# Tuning a Minibinder for an XRE Family Regulator

The target is an XRE family transcriptional regulator from Eubacteriales.

Target sequence: MIVYDKLWATLRNRGISQYKLIKEYQISTGQLDRLRKNGNVSTYTLNQLCEILECDLSDIAEYHRTPPPSSNAAGRRSPVKSLKKNTP

Starting minibinder: SDSEYKKILKILLEAVKRIKRFFDKKGASKKLKDAVNEAIRLIERYINDSKDYAKAAKKGEEVFDEFMDFVLDHFSKDLTDELLKVLEQ

This is the structural model for those sequences.
């Protein structure tokens, strides 16, 4: 499973917020949501992030042979559970 | 100059206040309402009480960025897109 946990630390280290990614660098809000959820993101977006952060792919993404158990749990560790309730 | 940095802080404050009005119209959670009010309080303090406005403006940008990350973590894509349109006006 590919995870993007390193991305958030790299952004903090560079002083770049998610809002700046959207407004200054025009990163898609949909792709950013997928990054937070370790979902299916485009390689185009990964290329943009490496250019913005002046880093290699290994600084933003990582392969885990065994998925983290909490990433799929229904409990507290699944922040998208509000989406399952679908309260618009 | 101090006036330019103070202007940055006032722009940030206005943006956060627009988000508060958006929350009031849409019915935001208590957590989101508390976060927006705290961001307003901090930025107002930086405007009113700072002796180094360059440092204050940097802190205000950090508060705004942290607040926006919190909001984006709690918003759906559709609500995020709607909020961003409000901030563009």
């Amino acid at each position: 499973m590919i995870v993007y946990d390193k991305l958030w630390a790299t952004l903090r280290n560079r002083g770049i917020s998610q809002y700046k990614l959207i407004k200054e660098y025009q990163i898609s809000t949909g792709q950013l949501d997928r990054l937070r959820k370790n979902g299916n993101v485009s390689t185009y977006t990964l290329n943009q992030l490496c250019e913005i952060l002046e880093c290699d792919l290994s600084d933003i993404a990582e392969y885990h042979r065994t998925p983290p158990p909490s990433s799929n749990a229904a409990g507290r560790r699944s922040p998208v559970k509000s989406l399952k309730k679908n309260t618009p | 100059s101090d006036s330019e940095y103070k202007k940055i802080l006032k722009i940030l404050l206005e943006a956060v206040k627009r988000i508060k009005r958006f929350f009031d119209k849409k019915g935001a959670s208590k957590k989101l309402k508390d976060a927006v009010n705290e961001a307003i309080r901090l930025i107002e303090r930086y405007i009113n009480d700072s002796k180094d406005y360059a440092k204050a403006a940097k802190k205000g940008e950090e508060v705004f960025d942290e607040f926006m990350d919190f909001v984006l973590d709690h918003f759906s894509k559709d609500l995020t897109d709607e909020l961003l349109k409000v901030l563009e006006q």

All structures here are computer models, and effects on binding are predicted from them rather than measured.

## The face of helices 3 and 4

Step 1 applies K31E+D73R+L84H to the starting binder. K31 has no lasting target contact, D73 grazes the target's Q18 and R36, and L84 packs against its Y19 and I22. The variant comes out far behind in the prediction and is dropped. No reliable pose emerges, so explanations are tentative: arginine may repel the target's R36, and histidine may be too polar to replace leucine.

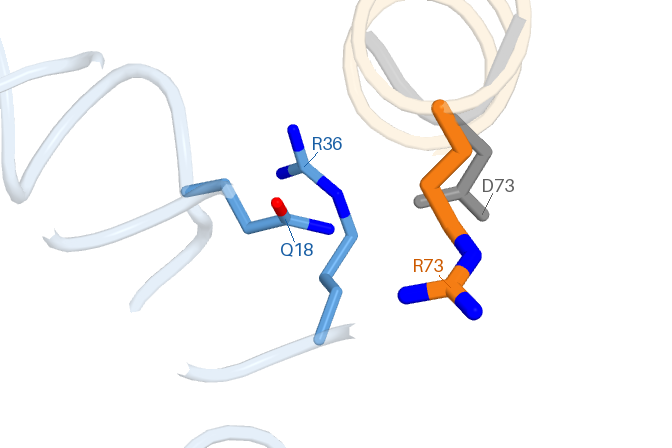
D73R is overlaid on the earlier pose near target Q18 and R36, with the old side chain gray, the new one orange and target residues blue. Throughout, dashed lines are the polar contacts of just the one model drawn; a bond that most other predictions lack is treated as absent in the text.

Step 2 is L32F+D65E+H74N. Only D65 engages the target, resting on S17 and forming a salt bridge with K20. The set is predicted to boost binding and becomes the current lead. E65 trades the salt bridge for a hydrogen bond to S17, while F32 and N74 brush the target's C-terminal tail. As the pose shifts, binder D69 gains a hydrogen bond to the backbone of target Y19, and binder L72 reaches target I22. Better overall seating may explain the gain.

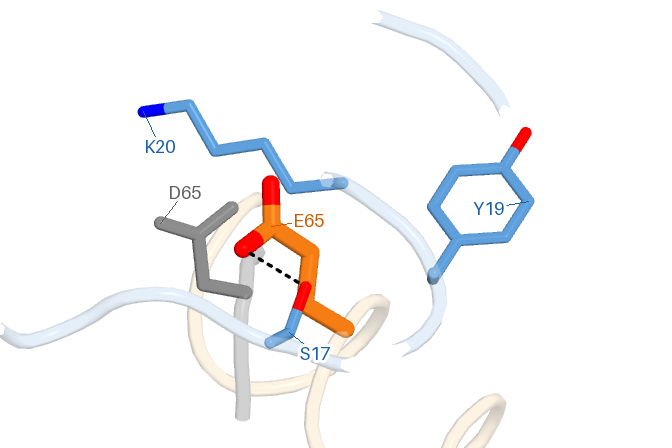
D65E is shown with target S17, Y19 and K20.

Step 3, G27R+E65D, changes a binder loop glycine with no target contact and reverts the glutamate bonded to target S17. Predicted binding holds level, and the current lead stays. R27 finds no partner, and D65 still packs on S17 without the hydrogen bond. That bond therefore seems dispensable, and D65E alone probably does not account for the previous gain.

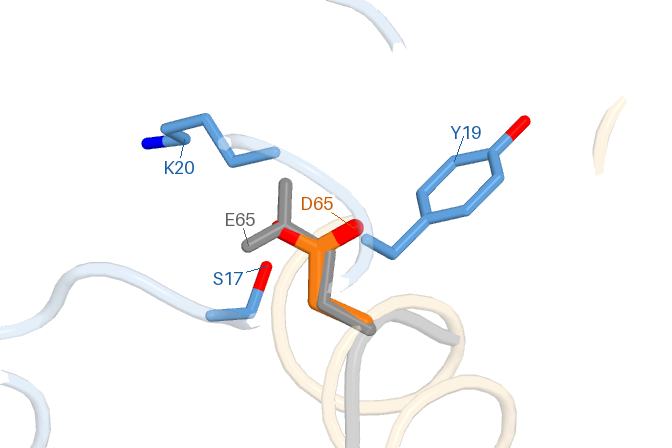
E65D appears beside target S17, Y19 and K20.

Step 4 tries F70M+K77F. Binder F70 has no steady contact, whereas K77 lies against target T29 and G30. The pair comes out behind in the prediction and is discarded. F77 adds contact with target D33, but the pose moves and binder E65 loses its packing on S17. The ring may be too bulky here, or the methionine may support helix 3 less well.

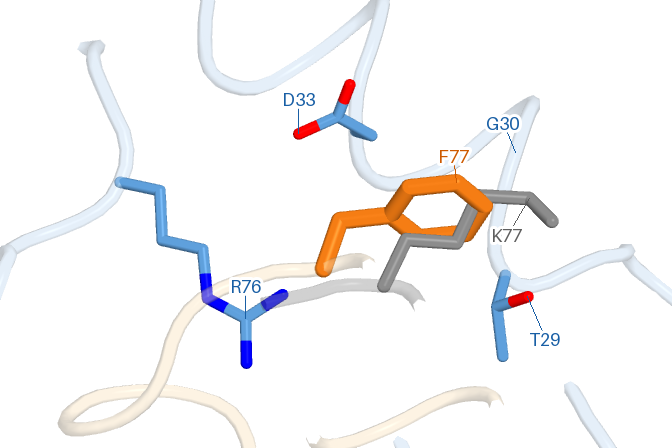
K77F is shown with target T29, G30, D33 and R76.

Step 5 combines D73N+K77V. In the current lead, D73 hydrogen-bonds to target Q18 and pairs with R36, while K77 sits on target T29 and G30. This variant comes out ahead in the prediction, and both mutations are kept. N73 retains the Q18 bond without the salt bridge, and V77 covers T29, G30 and D33. Phenylalanine reached the same residues, so valine's compactness may matter, since glycine lets a neighboring helix approach closely. D73N may equally contribute.

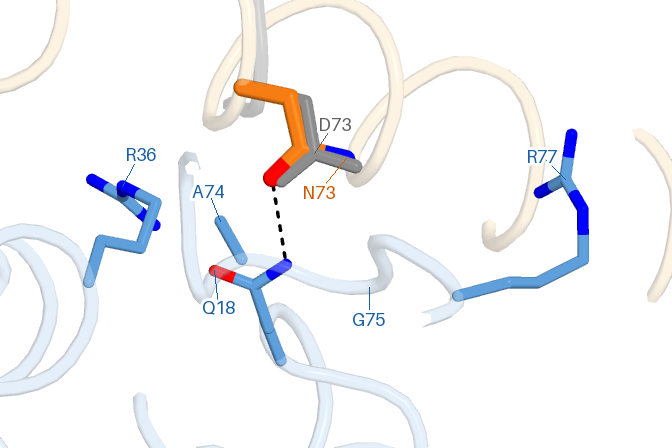
D73N is drawn among target Q18, R36, A74, G75 and R77.

Step 6 is D69E+L72V+E88H. D69 packs on target S17 and Q18 and hydrogen-bonds to the backbone of Q18 and Y19. L72 lies against target Q18 and I22, and E88 only skims K23. The combination is predicted to diminish binding sharply and is rejected. V72 and H88 preserve their predecessors' contacts, but E69, though bonded to Q18, loses S17 and the Y19 backbone. Aspartate's shorter reach plausibly fits the backbone NH groups exposed at the start of this target helix.

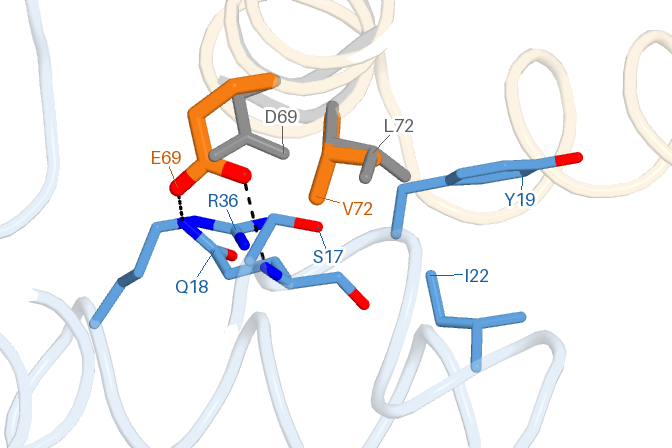
L72V and D69E are shown near target S17, Q18, Y19, I22 and R36, with the old binder overlaid on the new pose.

## Helices 1 and 2

Step 7, E14R+V36A+R45S, alters binder residues that make no lasting contact with the target. It draws level with the current lead in the prediction and is not adopted. The replacements also stay clear of the target, which probably explains why the changes in charge and size matter little.

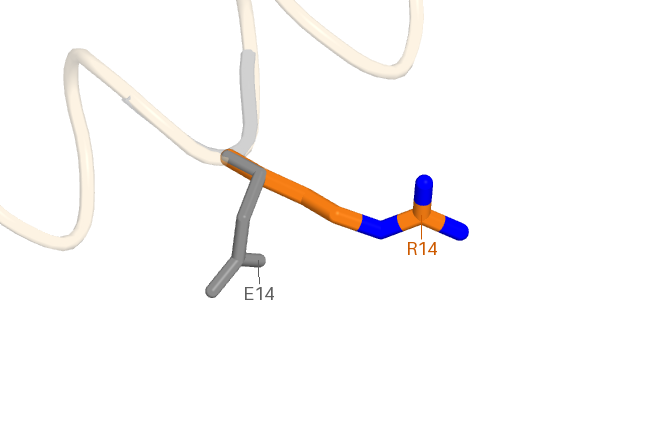
E14R is shown with the old binder overlaid on the new pose and no target residue close enough to draw.

Step 8 makes F23M+K31F, again at binder positions without steady contacts. Predicted binding is essentially unchanged, so the current lead remains. Neither new side chain engages the target. In the shifted pose, binder L72 picks up target Y19 as binder L84 releases it, perhaps an even exchange.

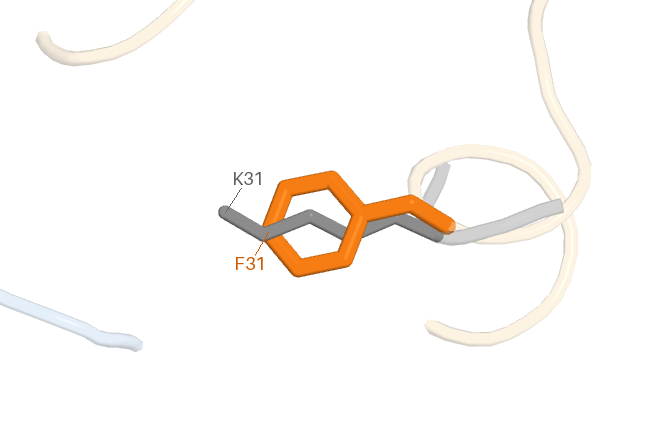
K31F is shown with the old binder overlaid on the new pose, too far from the target for any of its residues to appear.

## Around target Q18, Y19 and T29

Step 9 introduces F64M+D69Y+N73E. Binder F64 rests on target Y19, D69 holds the backbone of Q18 and Y19, and N73 hydrogen-bonds to Q18. The prediction puts the variant far behind, and it is set aside. It has no dependable pose to inspect. A bulky tyrosine is unlikely to reproduce aspartate's backbone bonds, which fits the reading of step 6, although the other mutations may share the cost.

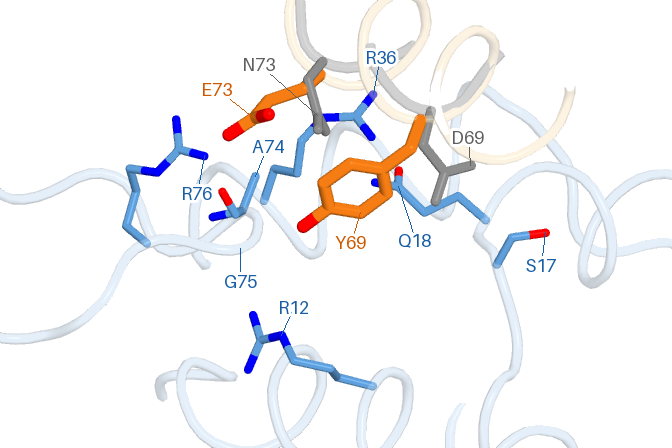
D69Y and N73E are overlaid on the earlier pose, with target residues including S17, Q18 and R36.

Step 10 is L72N+V77N+L84G. Binder L72 covers target Q18 and I22, V77 covers T29, G30 and D33, and L84 covers Y19 and I22. A large drop in binding is predicted, and none of the mutations is retained. The model cannot place this binder with confidence. The asparagines bring polar groups to nonpolar contacts, while glycine removes a side chain and tends to destabilize helices, so much of the hydrophobic face is probably lost.

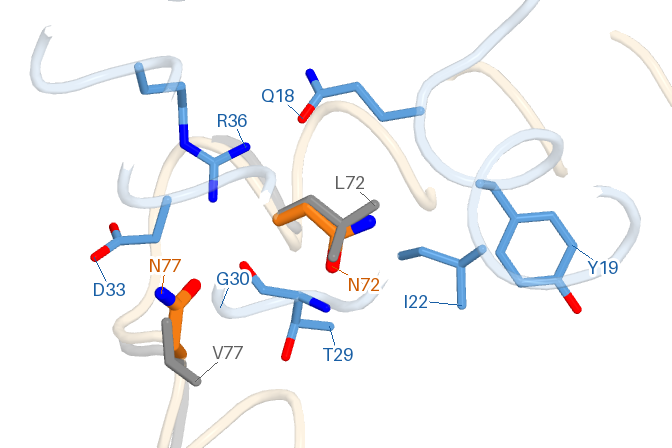
L72N and V77N are overlaid on the earlier pose beside target Q18, Y19, I22, T29, G30, D33 and R36.

Step 11, E65L+D81S+E88R, replaces binder acids: E65 bonds to target S17, D81 bonds to and packs on T29, and E88 grazes K23. The variant comes out far behind in the prediction and is abandoned. L65 leaves S17 for Y19 and K20, S81 keeps the T29 bond but not the packing, and R88 makes no steady contact. Removing negative charge near the target's K20 and K23 is a likely cause, especially with an arginine added.

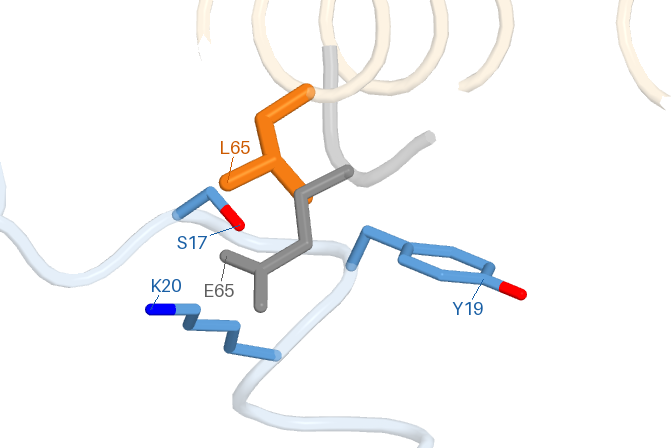
E65L is shown against target S17, Y19 and K20.

## The binder's periphery

Step 12 tests S3K+K85A, near opposite ends of the binder, where neither residue steadily touches the target. The pair is predicted to diminish binding and is not kept. The new residues make no contacts either, and the shifted pose even brings binder L72 onto target Y19 and bonds binder N73 to target R36. The contacts do not explain this loss.

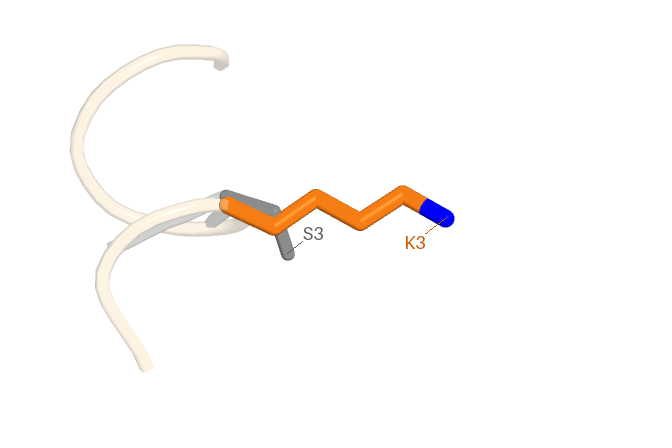
S3K is shown with the old binder overlaid on the new pose and no target residue within drawing range.

Step 13 pairs I19T+K31F, both at binder positions lacking stable contacts. The prediction is about even, leaving the current lead in place. T19 stays off the target, while F31 now packs on K85 of the target's tail and binder L72 meets target Y19. These additions apparently bring little net benefit.

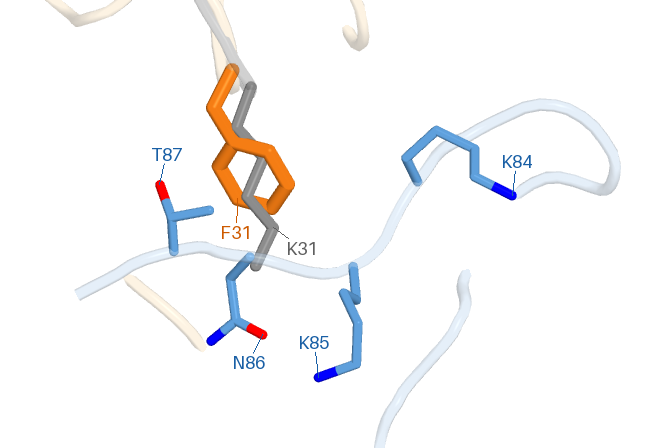
K31F appears near target K84, K85, N86 and T87, with the old binder overlaid on the new pose.

## The patch at target Y19 and I22

Step 14 is E65M+M68L+L84S. Binder E65 bonds to target S17, M68 packs on Y19, and L84 spans Y19 and I22. The prediction leaves this variant far behind, and it goes no further. M65 packs on S17 and Y19 and L68 keeps Y19, but S84 loses touch with the target. The shifted pose also costs binder L72 its contact with I22 and binder D69 its packing on S17 and Q18. Serine is probably too small and polar for this patch, though losing the acid at 65 may also count.

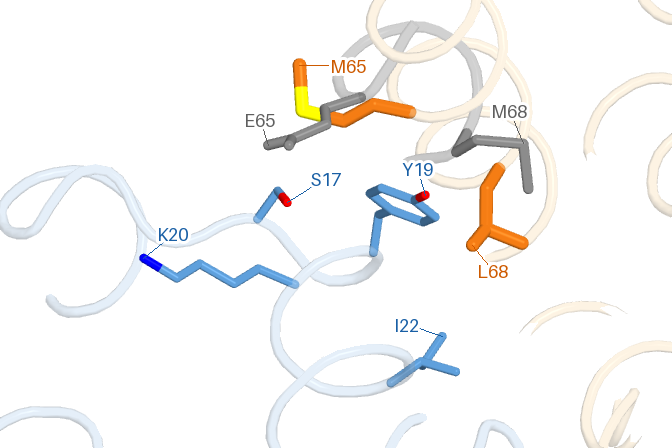
E65M and M68L are drawn with target S17, Y19, K20 and I22.

## Helices 1 to 3 and the target's tail

Step 15 brings I8R+K10N+F67L, none of whose original residues holds a steady target contact. The set is predicted to boost binding and is carried forward. R8 and N10 remain off the target, but L67 packs on V80 in its tail. In the new pose, binder A35 and F70 meet target P79, and binder E38 meets target L83. The smaller leucine may make room for the tail's nonpolar residues, although its effect is not isolated from the helix 1 mutations.

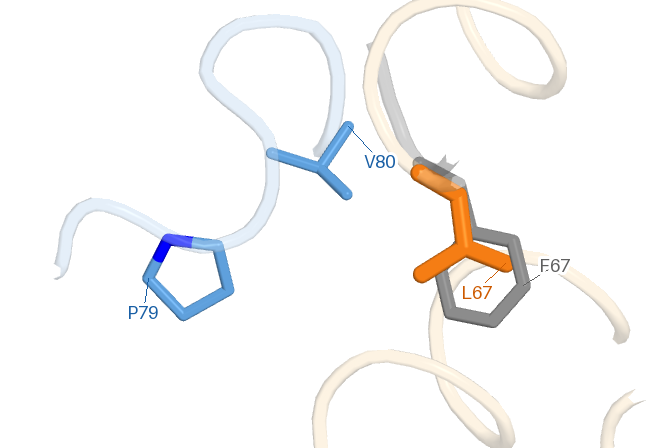
F67L is shown near target P79 and V80, with the old binder overlaid on the new pose.

Step 16 applies K7R+K31F+L79E. Binder K31 now packs on target P79, while K7 and L79 have no lasting partners. The variant roughly ties in the prediction, so the current lead stands. R7 and E79 gain nothing, F31 packs on target K84 instead, and binder A35 loses P79. One tail contact seems to substitute for another.

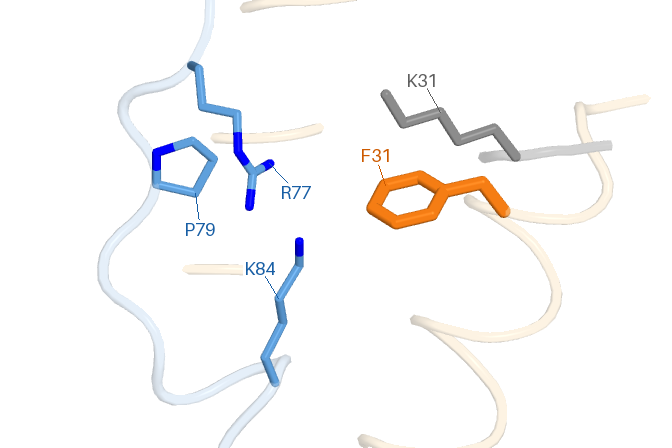
K31F is drawn with target R77, P79 and K84.

Step 17 is V16A+K25R+K31F. Of these binder residues, only K31 touches the target, at P79. The variant comes out behind in the prediction and is dropped. None of the replacements makes steady contact. Binder A35 and F70 lose target P79, and binder N73 loses a hydrogen bond to target R36, though binder L72 gains Y19. Since other variants containing K31F hold level, the suspicion falls on its companions, perhaps V16A loosening the binder's own packing.

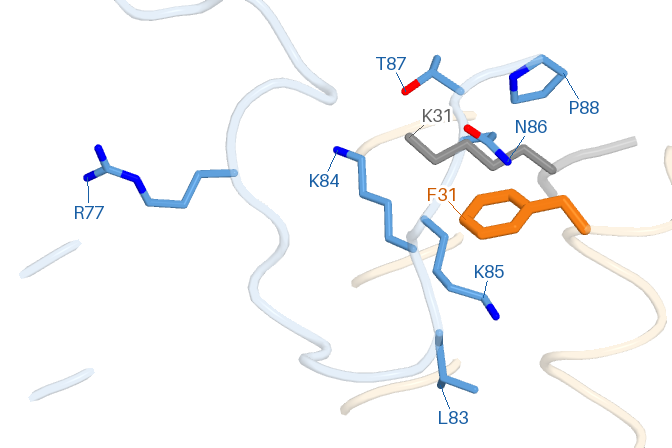
K31F is shown with target R77 and the stretch from L83 to P88.

## The complete interface

The best design is that of step 15, which carries I8R+K10N+L32F+D65E+F67L+D73N+H74N+K77V. It comes out far ahead of the starting binder in the prediction, with a confidently modelled interface.

Final sequence: SDSEYKKRLNILLEAVKRIKRFFDKKGASKKFKDAVNEAIRLIERYINDSKDYAKAAKKGEEVFEELMDFVLNNFSVDLTDELLKVLEQ

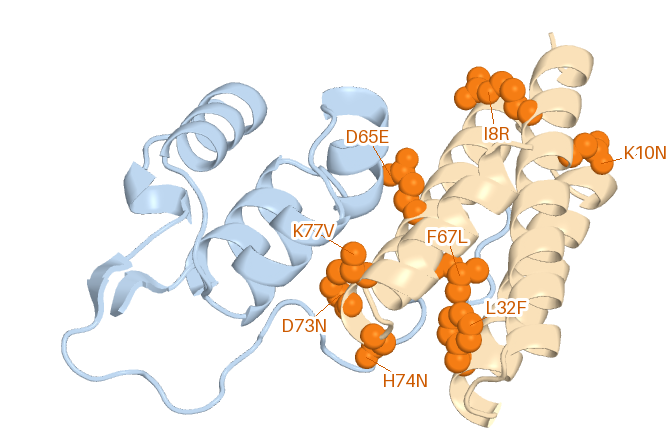
The final complex shows the target in pale blue and the binder in pale orange, with side chains that differ from the start as orange spheres.

The predictions favor a nonpolar face on binder helices 3 and 4. F64, M68, L72 and L84 cover the target's Y19 and I22 region, and compact V77 fits against its T29, G30 and D33.

Polar binder residues border that face. Position 69 appears to need aspartate to hold the target backbone at Q18 and Y19. Position 65 accepts either acid beside target S17, and N73 bonds to target Q18 and R36. Binder D81 bonds to target T29, and binder E88 pairs with target K23.

The models also favor a surface for the target's tail, with binder L67 on V80, A35 and F70 on P79, and E66 bonded to S82. These contacts deserve more caution, because those with the tail vary between models.

The changes to avoid are polar or tiny residues at binder positions 72, 77 and 84, longer side chains at 69, nonpolar residues at 65, basic ones at 73 or 88, and possibly an aromatic ring at 77. Each appears only alongside other mutations, so these are tendencies in the predictions rather than isolated effects.